Q: The target is a response regulator receiver protein from Cyanobacteriota: MSRILIAEDEERIAAFIEKGLINNGFQVAIADNGEAALQMLEDDAFDLLLLDMQLPIKSGWIVLEKLQAQKKYIPIIIISAYFDAREVINKLPNQNIIDYVAKPFRFADLLMRIQNSLRLSNSYLAQI
The starting binder is a nanobody, numbered sequentially along its chain: QVQLQESGGGLVQPGGSLRLSCAASGRENGNVAMSWFRQAPGKEREFVAVAFLSPSSRFYADSVQGRFTVSRDDAKNTVYLQMNSLKPEDTAVYYCAIRNFQKPPGPKAYWGQGTQVTVSA

Here is the predicted structure of the unmutated complex.
């Protein structure tokens, strides 16, 4: 039921995440660069964004800046080999970053974080 | 509306410790990021620490790494900041900020009124 956008340019990592999420009943789309990610978020509804900060064309930073400027309220989990969440929070305090996962990661850990994040979102929707 | 109440500030000698608390009131649940910022006189507000939902997702400013510990008690909607080995440079008003996830039109972050921490001989 839930639809997840994976913004990741490393094809093997993106496919690994996609396969695991589909096997767990999620709908998945993949953007291999920041421009594609922004366009897909504009064109379709997603429940969660998995964002690699080091994307070609438009970086994860630019994606976050654009989403904040558009007041786009999507939960974001950052996945990165090298990234300090403190810098994003300091410079972009209104972002919807709900978790951070360092590469390398185990799929089971990522899945648990995704499920917890979506469970909270569904709870808020039911209260509206 | 979420209302935030910081407490635990005060005057302390260099090398001392303080524990700050910030309790969120209201009917909002699912505080996904609970954080601390600080502002010294004449300086811009700066990030201190953040506790994301996952227990292993705790991050700190370089200036406080190893000395401060952020924690949260989700049953009480409360975030804590344990500050050890305090230095005069830590003197500031400390603010908590809590981000809820909400579907539009959603507020993004809520800020407390601040609590003064003063480290002096």
């Amino acid at each position: 039921m839930s639809r997840i956008l994976i913004a990741e340019d490393e094809e093997r990592i993106a496919a690994f995440i996609e396969k695991g999420l589909i096997n767990n009943g999620f709908q998945v789309a993949i953007a291999d660069n920041g421009e594609a990610a922004l366009q897909m978020l504009e064109d379709d509804a997603f429940d969660l964004l998995l964002l690699d900060m080091q994307l070609p064309i438009k970086s994860g930073w630019i994606v976050l800046e654009k989403l904040q400027a558009q007041k786009k309220y999507i939960p974001i989990i950052i996945i990165s080999a090298y990234f300090d969440a403190r810098e994003v929070i300091n410079k972009l305090p209104n972002q919807n970053i709900i978790d951070y996962v360092a590469k390398p990661f185990r799929f089971a850990d990522l899945l648990m974080r995704i499920q917890n994040s979506l469970r909270l979102s569904n709870s808020y929707l039911a209260q509206i | 509306q979420v209302q935030l109440q910081e407490s635990g500030g005060g005057l302390v000698q260099p090398g001392g410790s303080l524990r700050l608390s910030c309790a969120a009131s209201g009917r909002e649940n699912g505080n996904v990021a609970m954080s601390w910022f600080r502002q010294a006189p004449g300086k811009e507000r700066e990030f201190v620490a953040v506790a994301f939902l996952s227990p292993s997702s705790r991050f700190y400013a370089d200036s406080v790494q190893g000395r401060f510990t952020v924690s949260r008690d989700d049953a009480k909607n409360t975030v804590y900041l344990q500050m050890n080995s305090l230095k005069p440079e830590d003197t500031a008003v400390y603010y908590c900020a809590i981000r809820n996830f909400q579907k539009p039109p959603g507020p993004k972050a809520y800020w407390g009124q601040g609590t003064q921490v003063t480290v002096s001989a």
Where do they meet?

A: Binder CDR2 hydrogen-bonds to target Asp99, Tyr100 and Arg113, the framework covers target Arg86 and Ile89, and CDR3 reaches target Pro75, Gln95 and Tyr124. All structures and binding effects here are computed, not measured.

Q: I can only afford mutants that improve binding. Does Val50Ser/Phe101Gly/Gln102Phe/Lys108Asp qualify?

A: No, predicted binding drops, with no reliable pose. Binder Val50 lies against target Ile89, and binder Phe101 against target Pro75 and Tyr124. Shrinking both probably sacrifices hydrophobic contact.

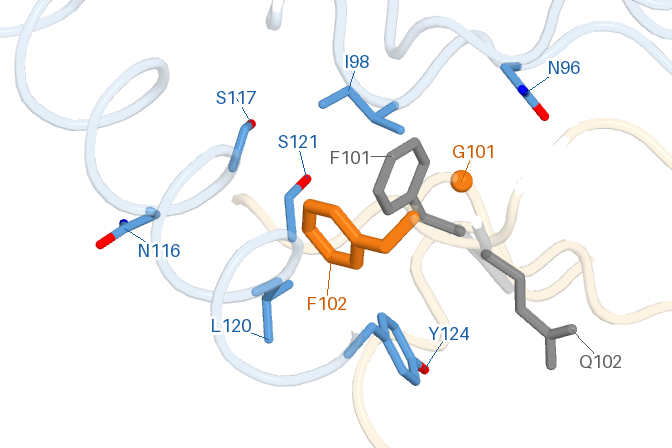
Gln102Phe and Phe101Gly overlaid on the earlier pose near target Ile98 and Tyr124, with old side chains gray, new ones orange and target residues blue. The close-ups each come from a single predicted structure, whose polar contacts are dashed; the description keeps to bonds found in a majority of the models.

Q: Where does Ser57Lys/Phe59Val stand against the incumbent, the best design so far?

A: Behind it in the predictions, without a dependable placement. In CDR2, Ser57 hydrogen-bonds to target Asp99 and Arg113, while Phe59 rests on target Ala85 and Tyr100. Lysine may be repelled by that arginine, and valine offers less surface.

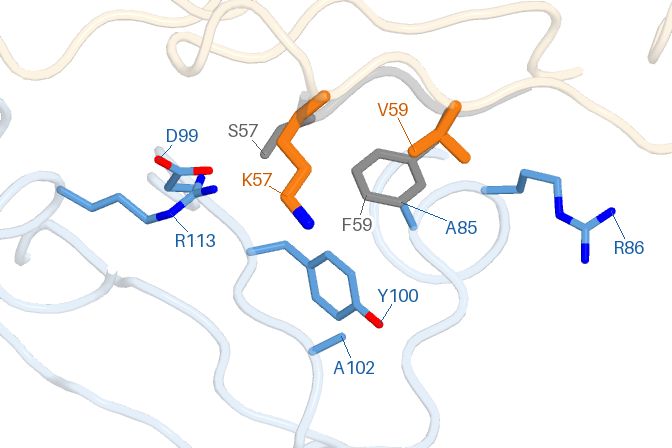
Ser57Lys and Phe59Val near target Asp99, Tyr100 and Arg113.

Q: Is Asn29Ala/Val50Phe/Phe52Val/Phe101Trp predicted to strengthen or weaken binding?

A: To weaken it, leaving the pose uncertain. Three packing residues change size together, including binder Phe52, which meets target Ala85 and Asp99, so no single swap can be blamed.

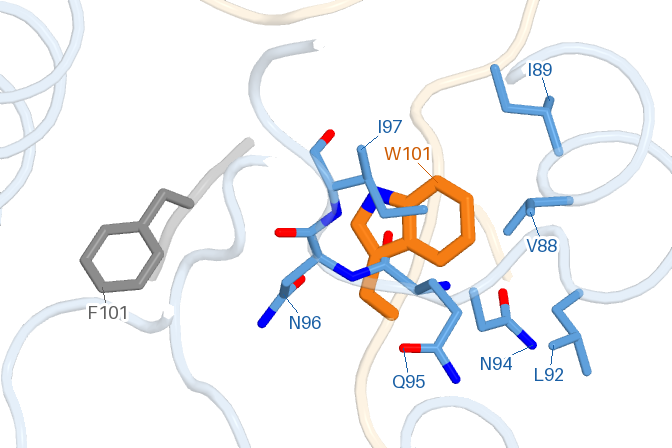
Phe101Trp overlaid on the earlier pose near target Leu92 and Asn96.

Q: Does Gly30Tyr/Phe52Leu earn a place in my budget?

A: Yes, predicted binding rises, and it becomes the incumbent. In CDR1, Gly30 only grazes target Leu120, whereas tyrosine lays a ring against target Leu120, Ser123 and Tyr124. Binder Leu52 keeps target Asp99 but loses Ala85, and binder Leu53 gains a backbone hydrogen bond with target Ile98. The added ring plausibly helps, though neither swap is tested alone.

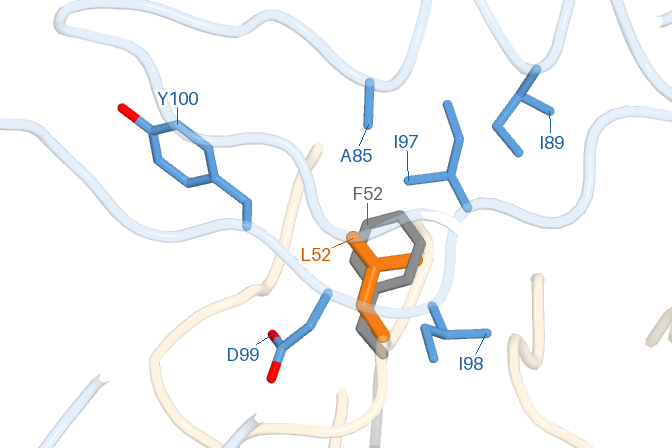
Phe52Leu near target Ala85, Ile98 and Asp99.

Q: How does Asn29Leu/Tyr30Trp/Leu53Phe compare with the incumbent?

A: It is predicted to trail, with no settled pose. Binder Tyr30 and Leu53 already fit against the target helix carrying Asn116 and Leu120, where bulkier rings may be crowded.

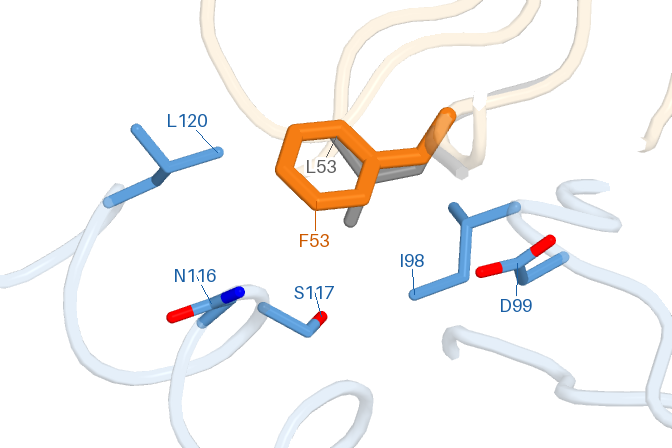
Leu53Phe near target Ile98, Asn116 and Leu120.

Q: Should Arg27Lys/Leu52Ile/Gln102Met/Pro107Leu strengthen or weaken binding?

A: It is predicted to weaken it greatly, and no trustworthy pose emerges. Binder Leu52, Gln102 and Pro107 touch target Asp99, Tyr124 and Tyr73, respectively. The swaps are mostly mild, and these contacts don't explain so large a drop.

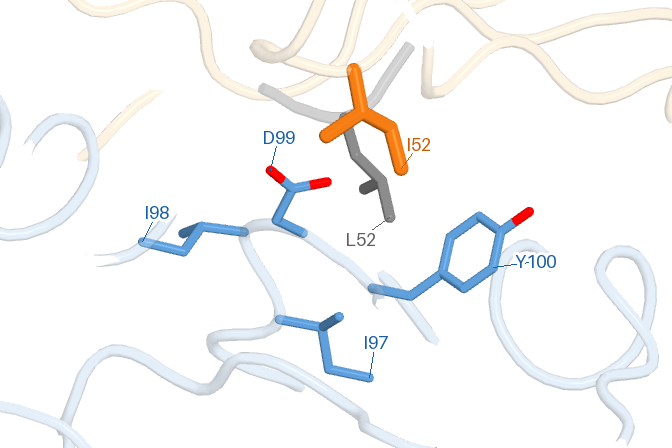
Leu52Ile near target Ile98 and Asp99.

Q: Is Phe101Ile/Pro105Gly/Gly106Gln/Pro107Val worth paying for?

A: Yes, predicted binding climbs sharply, making this the incumbent. The pose shifts, and CDR3 position 101 trades target Asn96 for Pro75. Where binder Pro107 leans on target Tyr73, valine forms a backbone hydrogen bond with it and also contacts Pro75. Binder Gly105 and Gln106 only brush the target, while Tyr30 now hydrogen-bonds to the backbone of target Asn116. Removing two prolines may let the loop settle against the target, but the four swaps share the credit.

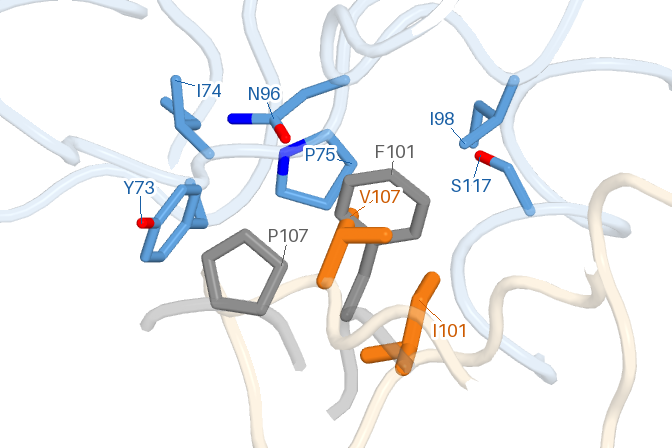
Phe101Ile and Pro107Val near target Tyr73 and Pro75, with the old binder overlaid on the new pose.

Q: Where does Val32Ala/Ile101Gly fall relative to the incumbent?

A: Far behind, by prediction. Binder Val32 sits on target Ile98, which alanine hardly reaches. Glycine replaces binder Ile101's packing on target Pro75 with a backbone hydrogen bond to target Asn96, and the pose moves. That bond seems poor compensation for lost hydrophobic contact.

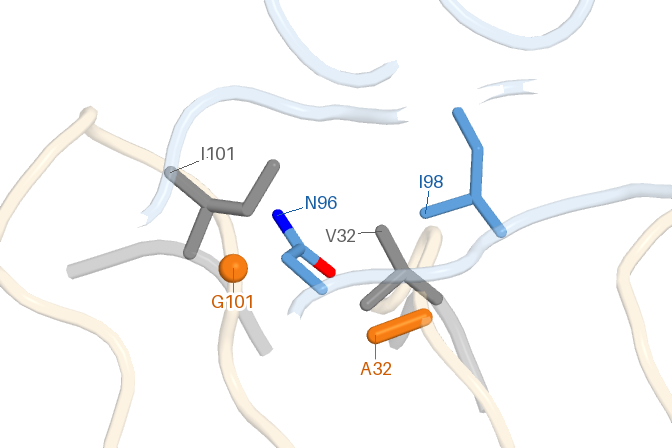
Ile101Gly and Val32Ala near target Asn96 and Ile98, with the old binder overlaid on the new pose.

Q: Which way does Leu52Phe/Lys103Pro/Ala109Gln move predicted binding?

A: Up, so it takes over as incumbent. Binder Leu52 contacts target Ile97, Ile98 and Asp99, and the restored phenylalanine adds Leu92, suggesting that this pose has room for a ring. Binder Gln109 gains contact with target Gln95, while position 103 makes no lasting contact either way. Binder Leu53 loses its backbone bond to target Ile98.

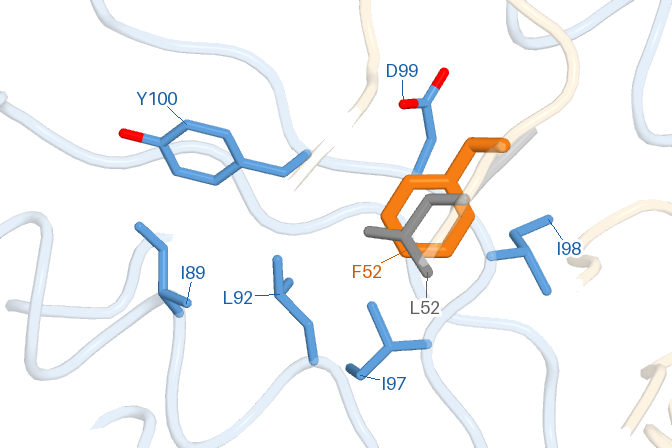
Leu52Phe near target Leu92, Ile97 and Ile98.

Q: Does Tyr30Trp/Phe52Gly/Ile101Val merit funding?

A: No, predicted binding falls steeply, without a credible pose. Glycine removes the ring covering target Leu92 and Ile97, tryptophan lacks the hydroxyl that probably bonds to target Asn116, and valine offers target Pro75 less surface. Any of these could matter.

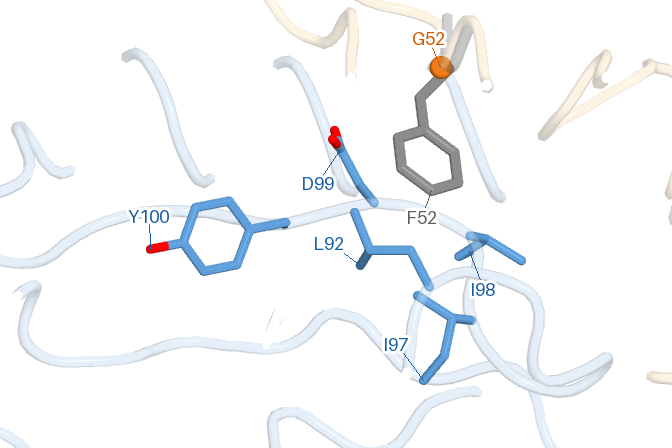
Phe52Gly overlaid on the earlier pose near target Leu92 and Ile97.

Q: How does Val32Ala/Phe59His rank against the incumbent?

A: Far below it in the predictions. Binder Ala32 keeps target Ile98 but loses Ser117. Binder Phe59 spans target Ile89, Leu92 and Tyr100, whereas histidine, in a shifted pose, meets Phe83 and Tyr100. The more polar ring may suit that greasy patch poorly, though Val32Ala also appears in an earlier steep loss.

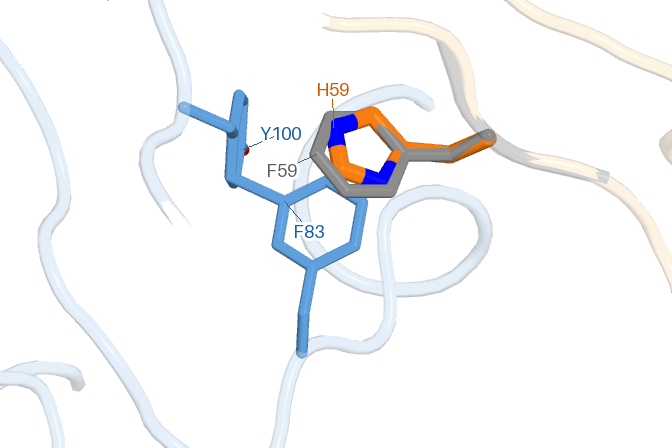
Phe59His near target Phe83 and Tyr100, with the old binder overlaid on the new pose.

Q: Is Tyr30Ile/Phe52His/Arg99Asp expected to tighten or loosen binding?

A: To loosen it greatly, with the placement unresolved. Binder Arg99, in CDR3, hydrogen-bonds to the backbone of target Leu92, Pro93, Asn94 and Ile97. Aspartate is short and cannot donate to carbonyl oxygens, so that network probably goes. The other swaps also alter contacts, with target Asn116 and Leu92.

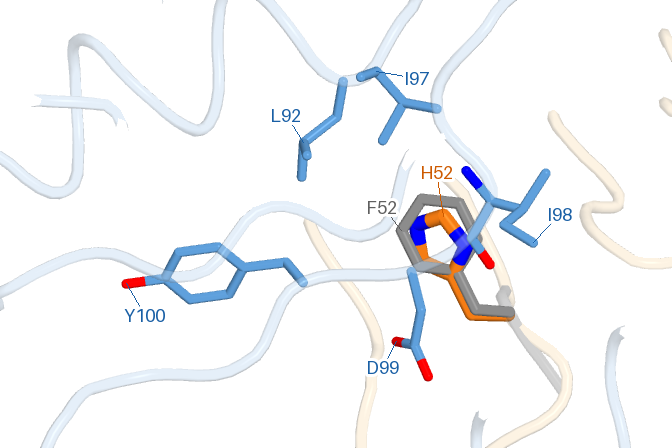
Phe52His overlaid on the earlier pose near target Leu92 and Ile97.

Q: Does Ser56Leu/Ile101Pro/Val107Ile make the budget?

A: No, predicted binding plunges, and no pose is convincing. Leucine lacks the hydroxyl that binder Ser56 offers target Arg113. Proline and isoleucine may disturb the fit of CDR3 around target Pro75.

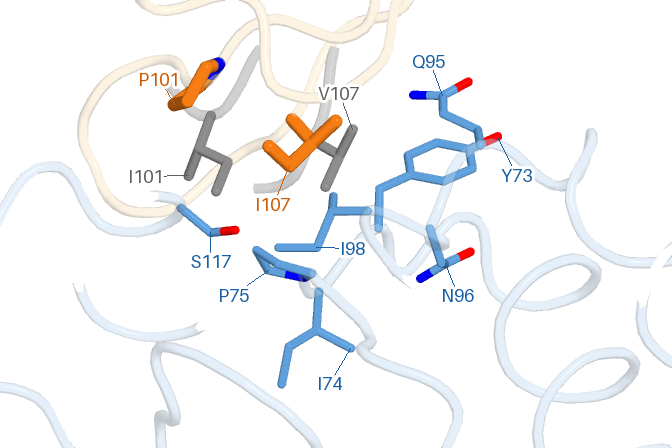
Val107Ile and Ile101Pro overlaid on the earlier pose near target Tyr73 and Pro75.

Q: Where does Leu53Arg/Ser57Arg/Val107Leu stand?

A: Far behind the incumbent, as modelled, with no firm pose. Binder Leu53 touches target Asn116 and binder Ser57 bonds to target Arg113, so two arginines here may bring repulsion. Binder Val107 nestles among target Tyr73, Pro75, Gln95 and Asn96, perhaps too snugly for leucine.

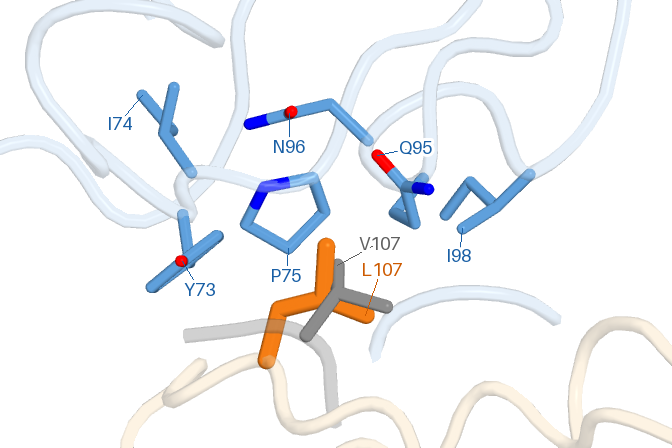
Val107Leu near target Tyr73, Pro75 and Gln95.

Q: Is Arg99Asp/Pro104Asp predicted to help or hurt binding?

A: To hurt it badly, again without a reliable pose. Binder Pro104 only skims target Asp47, so losing binder Arg99's backbone bonds is the likelier cause, although Asp104 could also repel that aspartate.

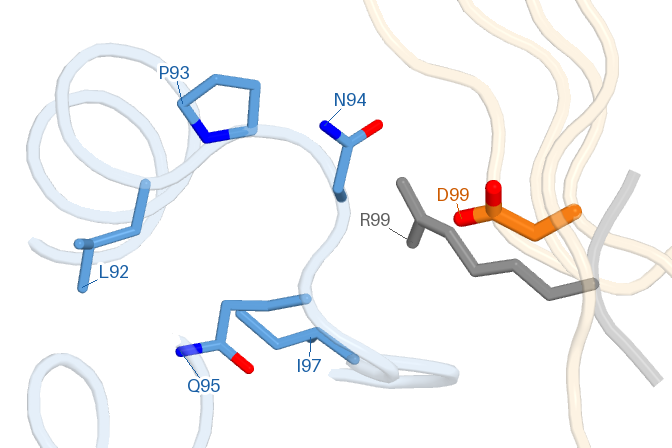
Arg99Asp near target Leu92, Pro93, Asn94 and Ile97.

Q: Should I spend on Leu53Tyr/Ser56Gln/Val107His?

A: No, predicted binding declines. Binder Tyr53 adds target Leu120 to its Asn116 contact, and binder Gln56 still bonds to target Arg113, now through backbone. However, the pose shifts, and histidine at binder position 107 leaves target Tyr73 and Pro75 for Asn96 and Ile98. Losing the backbone pairing with Tyr73 may outweigh the new contacts.

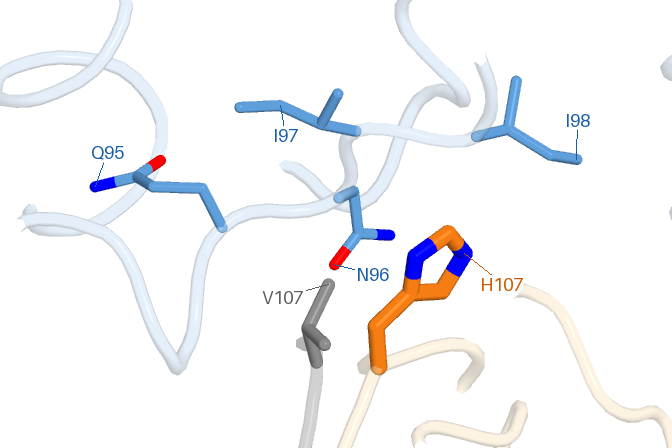
Val107His near target Asn96 and Ile98, with the old binder overlaid on the new pose.

Q: Which design is best overall?

A: The incumbent carrying Gly30Tyr/Phe101Ile/Lys103Pro/Pro105Gly/Gly106Gln/Pro107Val/Ala109Gln, with position 52 back to phenylalanine. It has a confident modelled interface and is predicted to bind far better than the start: QVQLQESGGGLVQPGGSLRLSCAASGRENYNVAMSWFRQAPGKEREFVAVAFLSPSSRFYADSVQGRFTVSRDDAKNTVYLQMNSLKPEDTAVYYCAIRNIQPPGQVKQYWGQGTQVTVSA

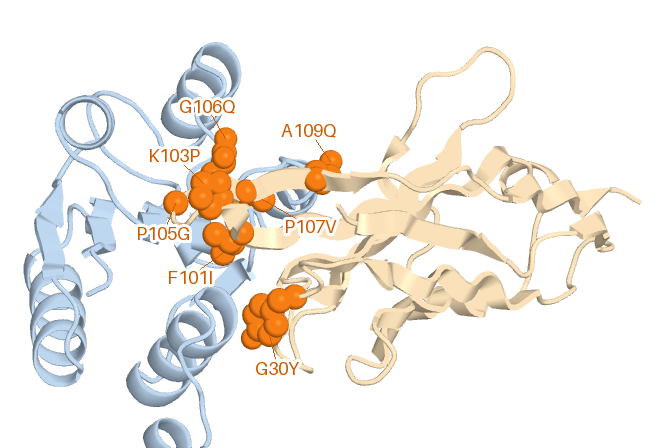
The final complex, with the target pale blue, the binder pale orange and side chains differing from the start as orange spheres.

Q: What does this target want from a binder?

A: The predictions favor hydrophobic cover for target Ile89, Leu92, Ile97 and Ile98, supplied by binder Val32, Phe52 and Phe59. They favor binder Arg99 donating hydrogen bonds to the target backbone around Pro93, and small hydroxyls at binder 56 and 57 beside target Arg113. Binder Tyr30 suits target Asn116 and Arg119. Around target Pro75, they favor branched aliphatic residues, Ile101 and Val107, with the latter pairing with the backbone of target Tyr73.

They disfavor shrinking binder 32 or 101, aspartate at 99, positive charge at 57, histidine at 52 or 59, and anything larger than valine at 107. Every mutant combines swaps, so each of these preferences remains an inference.